# Shaping a minibinder against an SDR family oxidoreductase

The starting design is a 76-residue minibinder that rests its second and third helices, and the loop between them, on a largely loop-built surface of an SDR family oxidoreductase from the Terrabacteria group. All structures and outcomes here are model predictions, and none comes from an experiment.

Target sequence: MTNIIIFGASRGLGAGLAEGVPQVGDTVWLVSRGRPRQLEAADGITRHWLQVDLAQETAADEIGRALGNTPLDVLIYNAGIWENSAFSSRYQFEAVTAAENQRILTVNLLSAVHCLHALVPNVRQSASGKIILIGSTSGLENVRAPEVAYNASKFGLRGVAHALRENLRADHVAVTCLNPGSLNTSTPLAAGAEAAGRAQPDCIPLADMVAIVRCLIQLSPYTCVKEMDIPAMLDVHV

Starting design: RTFEEIFNESLQAYYDAGGEGDSDEEMEAKLRDLVFDEYFKDIREEYDGDPLDQDDMEKYYRQFKKQFKKYMEKRR

Predicted structure:
């Protein structure tokens, strides 16, 4: 029986983790603005939706109150957004407004810190707590991408993981930053890694991310994976 | 509309705007902007103007790269 919370759970990697990581008998809290797809599945997994906008100052308090004293074994922070002009020839650092920069840094980084602040007491109750922050290869040195707020936030998550580990070492809580590259979020998880790989050979299958996360969850309380850089096999930029 | 339909419409708009003579890199950049403007317009209306999540942006960028590579291979 594992208690899991997943932030950014309604789409993409977060939806894939919400589908593939839990096992029969587990309880999962799904934090997202949009409704998760498998909320009512009859698969022996108890799911709670916390409809929260992580851009709001009240988000961490709302989530902390909803969880109360419930023990948490696994916390996965996957929420993130890009600049509206990301991947566009129109991206200009000076054109991104202060309000947009603030929203990006709040969702990707500040709310991660605030939600961790609210929920670390719940994770400390676990005999083998796991905190997994979803970074990006954009948070690594020598990535040649111009998007300042997104990239800064993903570097920042690595810093959060390293510092939080220093705070939680005695509690046997493993704090990991996963830095994936390009993901295949189009092929359904159920199709498996081979089908996803054939459909998008330059992308990481969701099944492989699920396998990595489940591996981290199953490790003993005596081992901490600090970081894992996970480029797609054929990526030439990381 | 599908991503491929938007790509083909944007390709026509690119040439209607006088795109002949661009380098492959210039064409890719201009066409990417046309496709993203059109595709994200429909998506943003559905999501009430909220920013797309990080995976949506990356997904659509990868779809564009795939369609562009396929088109460029057919031209040659």
């Amino acid at each position: 029986m594992t208690n899991i919370i997943i932030f950014g759970a309604s789409r993409g990697l977060g939806a894939g983790l919400a589908e593939g990581v839990p096992q029969v008998g587990d309880t999962v809290w799904l934090v997202s603005r949009g409704r998760p797809r498998q909320l009512e599945a009859a698969d022996g997994i108890t799911r709670h939706w916390l409809q929260v906008d992580l851009a709001q100052e009240t988000a961490a308090d709302e989530i902390g109150r909803a969880l109360g004293n419930t023990p948490l074994d696994v916390l996965i922070y996957n929420a993130g957004i890009w600049e509206n002009s990301a991947f566009s020839s129109r991206y200009q650092f000076e054109a991104v407004t202060a309000a947009e920069n603030q929203r990006i840094l709040t969702v990707n980084l500040l709310s991660a810190v605030h939600c961790l602040h609210a929920l670390v007491p719940n994770v400390r109750q676990s005999a083998s707590g796991k905190i997994i922050l979803i970074g990006s290869t954009s948070g690594l040195e020598n990535v040649r991408a111009p998007e300042v707020a997104y990239n800064a936030s993903k570097f920042g998550l690595r810093g959060v993981a390293h510092a939080l580990r220093e705070n939680l070492r005695a509690d046997h809580v493993a704090v990991t930053c996963l830095n994936p590259g390009s993901l295949n979020t189009s092929t359904p998880l159920a199709a498996g890694a081979e089908a996803a790989g054939r459909a998008q050979p330059d992308c990481i299958p969701l099944a492989d991310m699920v396998a990595i996360v489940r591996c981290l969850i199953q490790l003993s309380p005596y081992t901490c994976v600090k970081e894992m850089d996970i480029p797609a096999m054929l990526d030439v930029h990381v | 509309r599908t991503f491929e339909e938007i790509f083909n419409e944007s390709l026509q708009a690119y040439y209607d705007a006088g795109g002949e003579g661009d380098s492959d890199e210039e064409m890719e950049a201009k066409l990417r902007d046309l496709v993203f403007d059109e595709y994200f317009k429909d998506i943003r209306e559905e999501y009430d103007g909220d920013p797309l999540d990080q995976d949506d942006m990356e997904k659509y960028y990868r779809q564009f790269k795939k369609q562009f590579k396929k088109y460029m291979e057919k031209r040659r």

Binder helix 2 runs along target residues F87 to R90, and the connecting loop faces target R11 and R33. Helix 3 reaches from target G12 past W82 and Y150 to C203. Each step is compared with the working design, the best so far, and its substitutions are kept only if they outperform it. Substitutions always refer to the binder.

## Helices 2 and 3 and the connecting loop

Q: What happens with R32T in helix 2, plus E58D and Y61W in helix 3?

A: The variant underperforms in silico. Originally, binder R32 and Y61 touch target F87, while E58 hydrogen-bonds to target W82 and Y150. The model cannot place the variant reliably, so the responsible substitution is unknown.

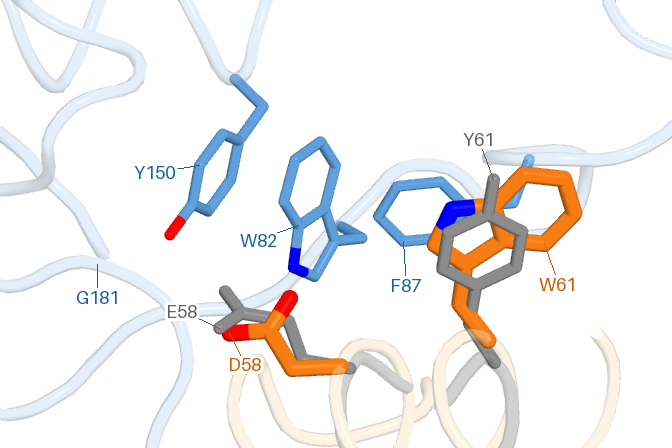
E58D and Y61W near target W82, F87 and Y150, with old side chains gray, new ones orange and target residues blue. Dashes in these pictures mark polar contacts in a single prediction; only those that persist from model to model count as bonds in the text.

Q: How does Q54Y, early in helix 3, fare?

A: It is predicted to impair binding severely. Binder Q54 hydrogen-bonds to target Y150, K154 and the N78 backbone, while its own backbone engages G80 and W82. Tyrosine yields no dependable pose, probably because a rigid ring cannot fit where the slender amide does.

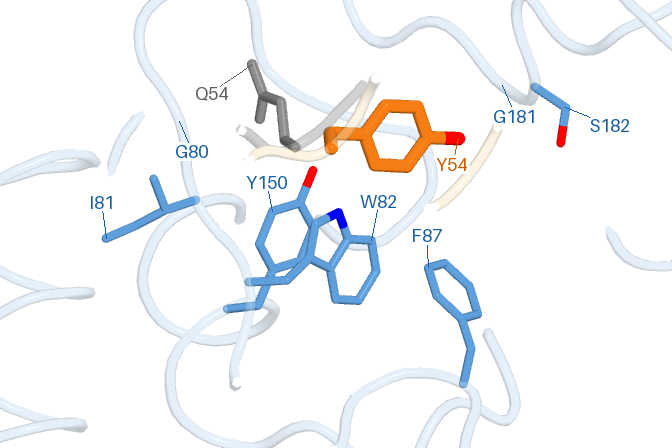
Q54Y beside target G80, W82 and Y150.

Q: What about D33E in helix 2, P51F in the loop and Q63K in helix 3?

A: Predicted binding is essentially unchanged. Binder F51 gains packing against target R33, I81 and V107, but E33 gives up the aspartate's hydrogen bonds to target S88 and S89. Position 63 contributes little either way. Gains and losses may cancel.

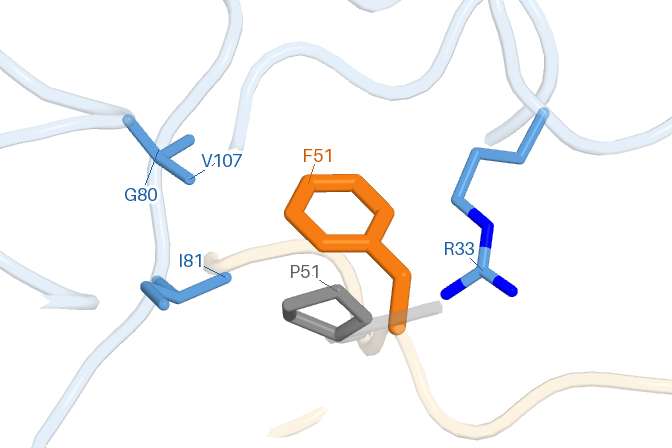
P51F near target R33, I81 and V107, with the old binder laid onto the new pose.

Q: What follows from D53N in the loop and D56E in helix 3?

A: The pair performs on a par with the working design in silico. Binder N53 loses the aspartate's salt bridge to target R11, while E56 keeps its own and adds packing. A charge at 53 seems dispensable in this setting.

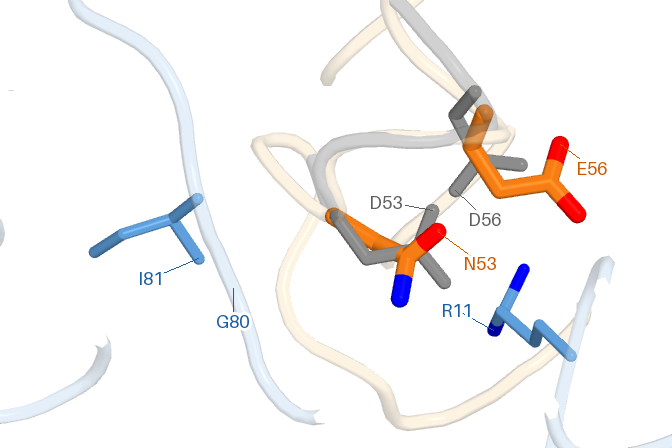
D53N and D56E near target R11, G80 and I81.

Q: How do F36E in helix 2 and E58D fare together?

A: They underperform badly in silico, and no trustworthy pose emerges. Binder F36 only grazes target A86 and F87, and aspartate at 58 may fall short of the glutamate's partners. E58D is never tested alone, so the cause stays open.

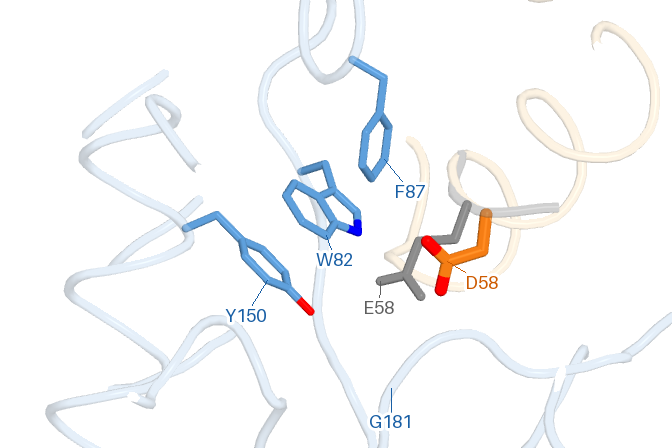
E58D near target W82, F87 and Y150.

## Helix 3 and its approach

Q: What is the effect of Q54F with K59M?

A: The model predicts impaired binding and finds no settled placement. Binder K59 only brushes target T185 and S186, making position 54 the likelier cause: phenylalanine cannot supply the glutamine's side-chain hydrogen bonds.

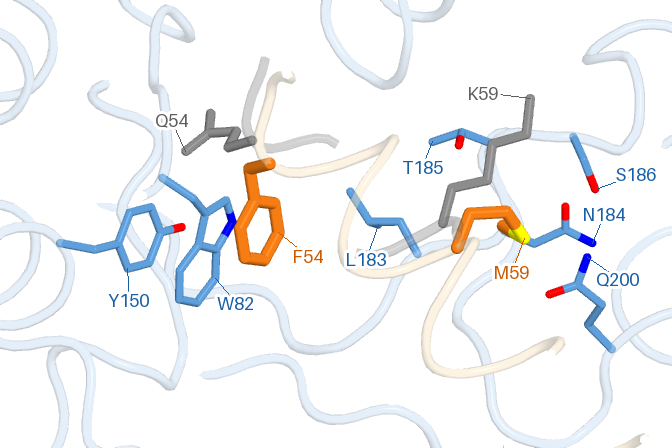
Q54F and K59M with target W82, Y150, T185 and S186.

Q: And E58T with K66I?

A: In silico, little changes. Binder T58 still packs against target W82 and F87 without the hydrogen bonds to W82 and Y150, which suggests those bonds are optional. Position 66 stays at the fringe, near target A199 before and Q200 after.

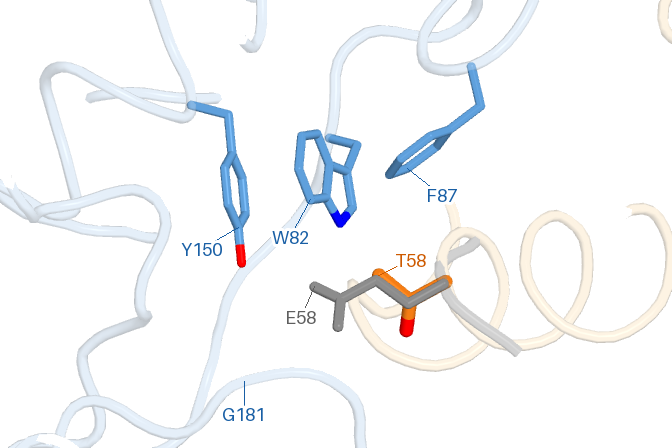
E58T beside target W82, F87 and Y150.

Q: What comes of lengthening two acids, with D55E and D56E?

A: Predicted binding holds level. Binder E55 keeps the hydrogen bond to the target L13 backbone, trading packing on T185 for L13, and E56 still pairs with target R11. Both sites appear to tolerate an extra methylene.

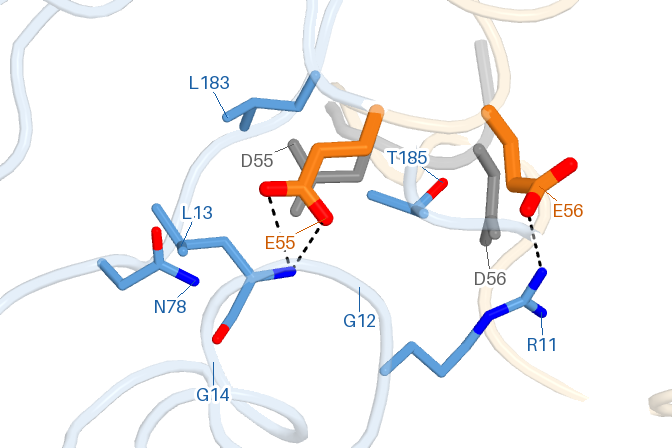
D55E and D56E near target R11, G12, L13 and T185.

Q: How does R62H, further along helix 3, perform?

A: It outperforms the starting design in silico and is carried forward. The arginine forms a salt bridge with target D202. Histidine gives that up, hydrogen-bonds to target S182 and keeps the packing on C203. A compact polar ring may suit this spot better than a long, flexible cation.

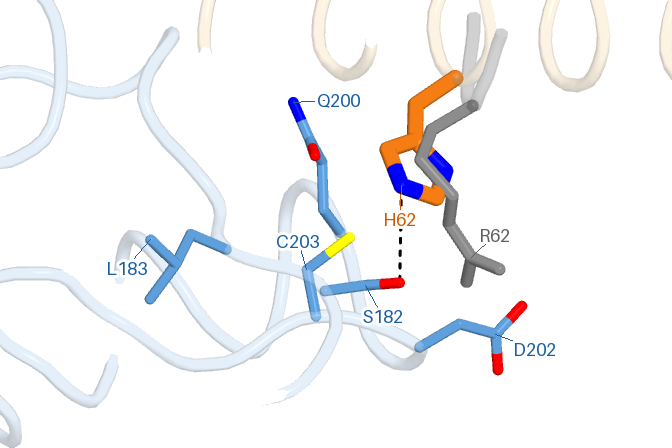
R62H among target S182, D202 and C203.

Q: What does Y61L do next door?

A: It is predicted to impair binding. Leucine still touches target F87, as tyrosine does, but binder E58 loses its hold on target W82. The broad aromatic face may cover F87 better and help position the helix.

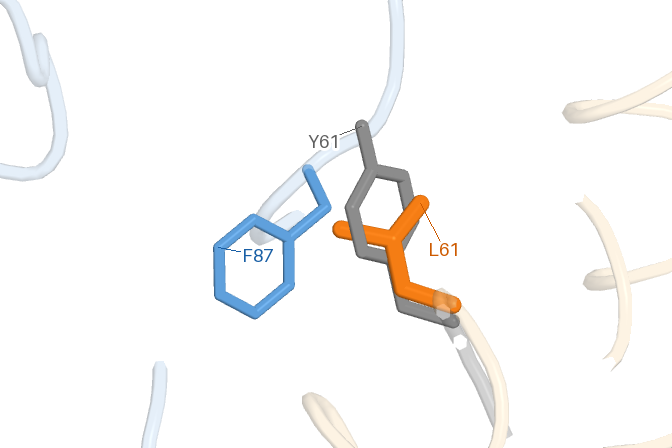
Y61L next to target F87.

Q: What results from D53Y with H62I?

A: The variant underperforms by a wide margin in silico, with its placement uncertain. Isoleucine cannot make the histidine's hydrogen bond to target S182, and tyrosine adds bulk where binder D53 rests on target R11. Either could be responsible.

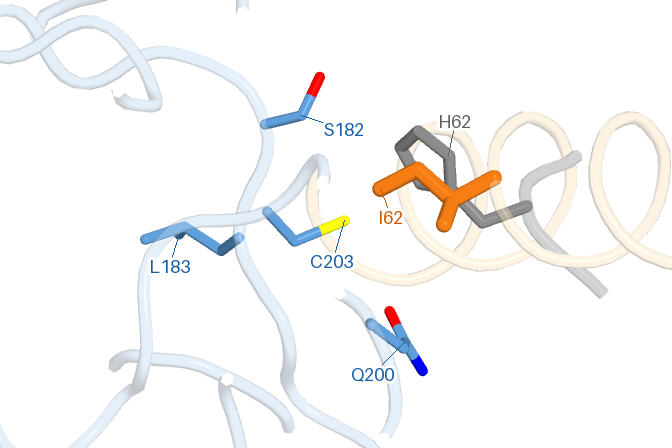
H62I near target S182, Q200 and C203.

Q: How do M57Y and K59E fare?

A: Together they are predicted to improve binding, and both join the working design. Binder Y57 keeps the methionine's packing on target W82, A86 and F87, and adds packing and a backbone hydrogen bond at target N84. E59 hydrogen-bonds to target S186, which lysine merely touches. An aromatic ring with a polar tip plausibly suits this mixed surface, though the credit cannot be divided.

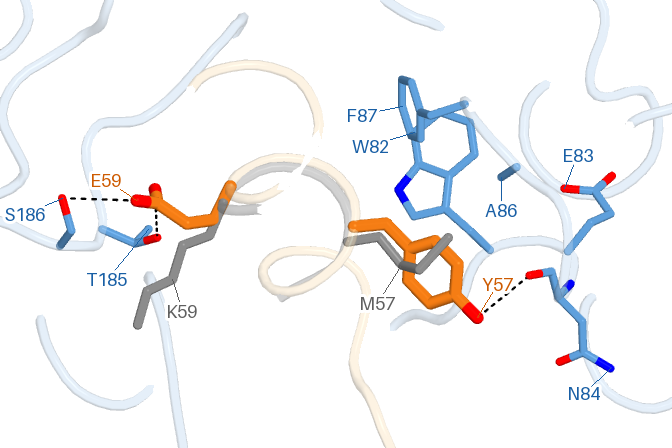
M57Y and K59E with target W82, N84, F87 and S186.

Q: What happens with Q54M and K66E?

A: Predicted binding is greatly impaired. Binder M54 keeps the backbone hydrogen bonds to target G80 and W82 but loses the side-chain bonds to N78, Y150 and K154. E66 also drops a bond that lysine now makes to the target A199 backbone. Alongside the tyrosine and phenylalanine results, this suggests that position 54 needs the amide's polarity as well as its shape.

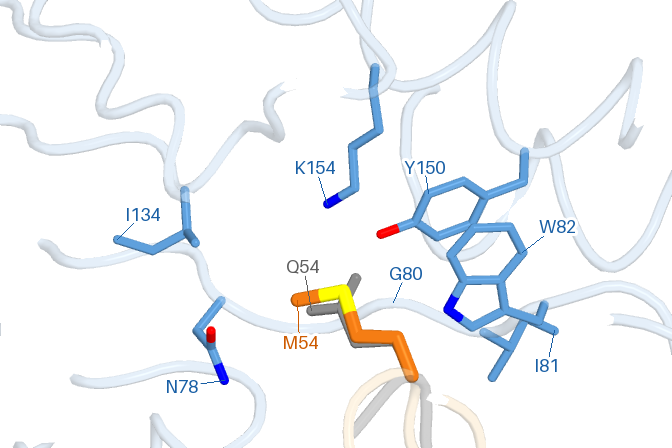
Q54M among target N78, G80, Y150 and K154.

## Across helix 2, the loop and helix 3

Q: What do F36H in helix 2 and L52P in the loop bring?

A: The pair outperforms the working design in silico and is retained. Binder H36 packs on target S85 and S88, as phenylalanine now does, and adds hydrogen bonds to the N84 and A86 backbone. Position 52 hardly meets the target, though proline may stiffen the loop. Either could help, and the gain comes despite binder E58 losing its hydrogen bonds.

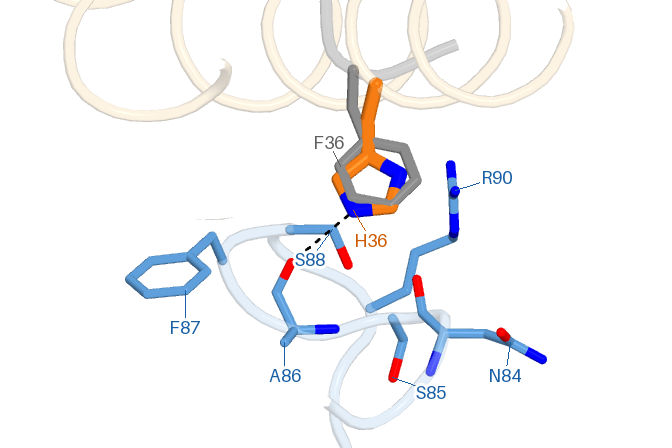
F36H against target N84, S85, A86 and S88.

Q: What about I43V in helix 2, P51E in the loop and E58P in helix 3?

A: Binding is predicted to improve, and all three are kept. Binder E51 adds a salt bridge to target R103, which proline only packs against, and also contacts I81. P58 rests on target F87, replacing a glutamate that has largely disengaged. Position 43 remains marginal, near target R11. Charge pairing and nonpolar packing are both plausible contributors, but neither is isolated.

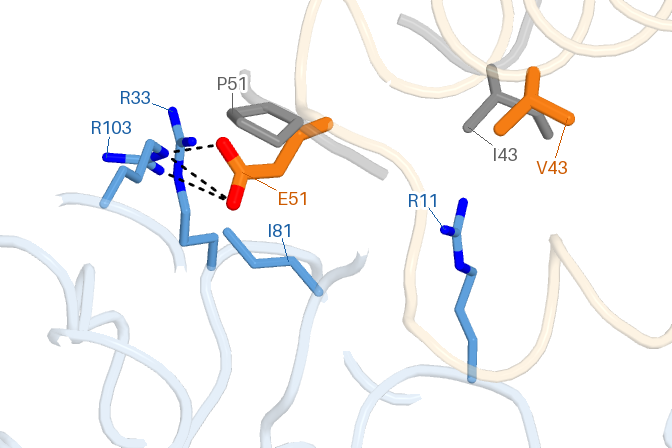
P51E and I43V with target R11, I81 and R103.

Q: How does the combination of R32Y, D37E and Y57M fare?

A: It underperforms heavily in silico. Binder Y32 lacks the arginine's hydrogen bond to the target F87 backbone, E37 loses the salt bridge to target R90, and M57 no longer reaches target A86. Binder D33 also lets go of target S89. Since methionine serves at 57 in earlier working designs, a loosened helix 2 may explain much of the drop.

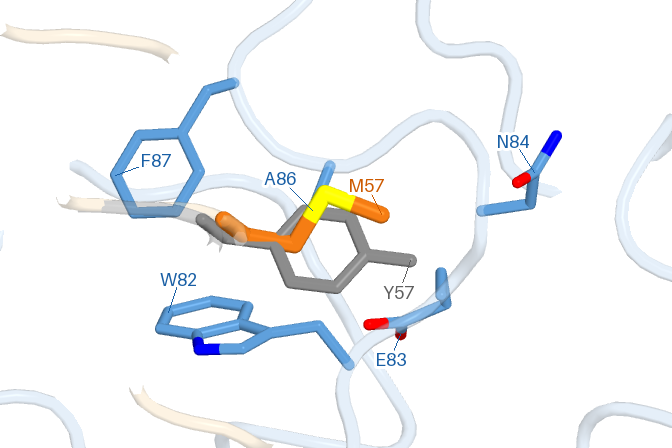
Y57M near target W82, N84, A86 and F87.

Q: What is the outcome of Y57N with H62V?

A: A large impairment of binding is predicted, and the model settles on no pose. Asparagine offers far less surface to target W82 and F87, and valine cannot hydrogen-bond to target S182. Both losses may matter.

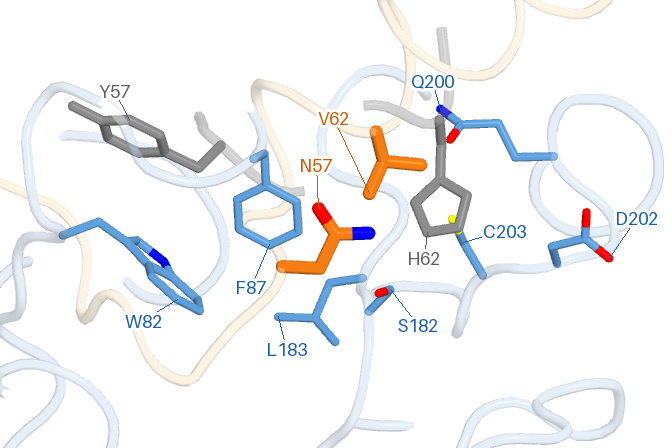
Y57N and H62V near target W82, F87, S182 and C203, with the variant laid onto the earlier design's pose.

## What this target wants

The best design carries F36H, I43V, P51E, L52P, M57Y, E58P, K59E and R62H. It far outperforms the start in silico, and its interface is modelled with confidence.

Final design: RTFEEIFNESLQAYYDAGGEGDSDEEMEAKLRDLVHDEYFKDVREEYDGDEPDQDDYPEYYHQFKKQFKKYMEKRR

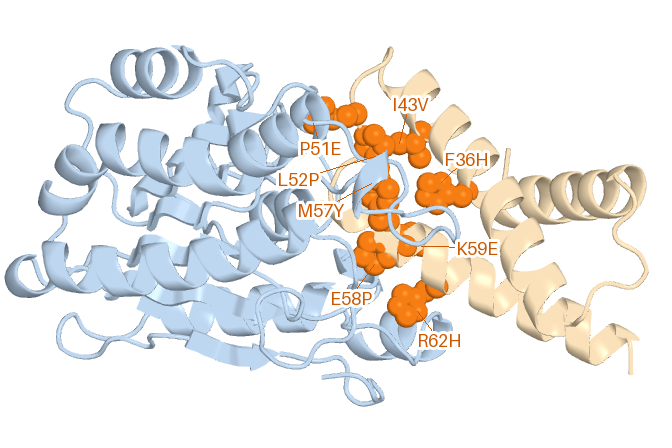
The final complex, with the target pale blue, the binder pale orange and side chains that differ from the start as orange spheres.

The predictions favor glutamine at binder position 54, hydrogen-bonded to target N78, Y150 and K154. Around it, they favor tyrosines at 57 and 61 over the target's W82 and F87 patch, with proline fitting at 58. Histidine at 62 suits target S182, and histidine at 36 the backbone around A86.

Acidic binder residues complement the target's arginines: D33 and D37 meet R90, D50 meets R33, E51 meets R103, and D56 meets R11. Binder R32 bonds to the target F87 backbone, and E59 to target S186. Positions 55 and 56 accept either acid.

The predictions argue against aromatic or nonpolar residues at 54 and leucine at 61. With less certainty, since these come in combinations, they also disfavor branched nonpolar residues at 62, asparagine at 57, aspartate at 58 and disturbing the polar contacts of 32 and 37.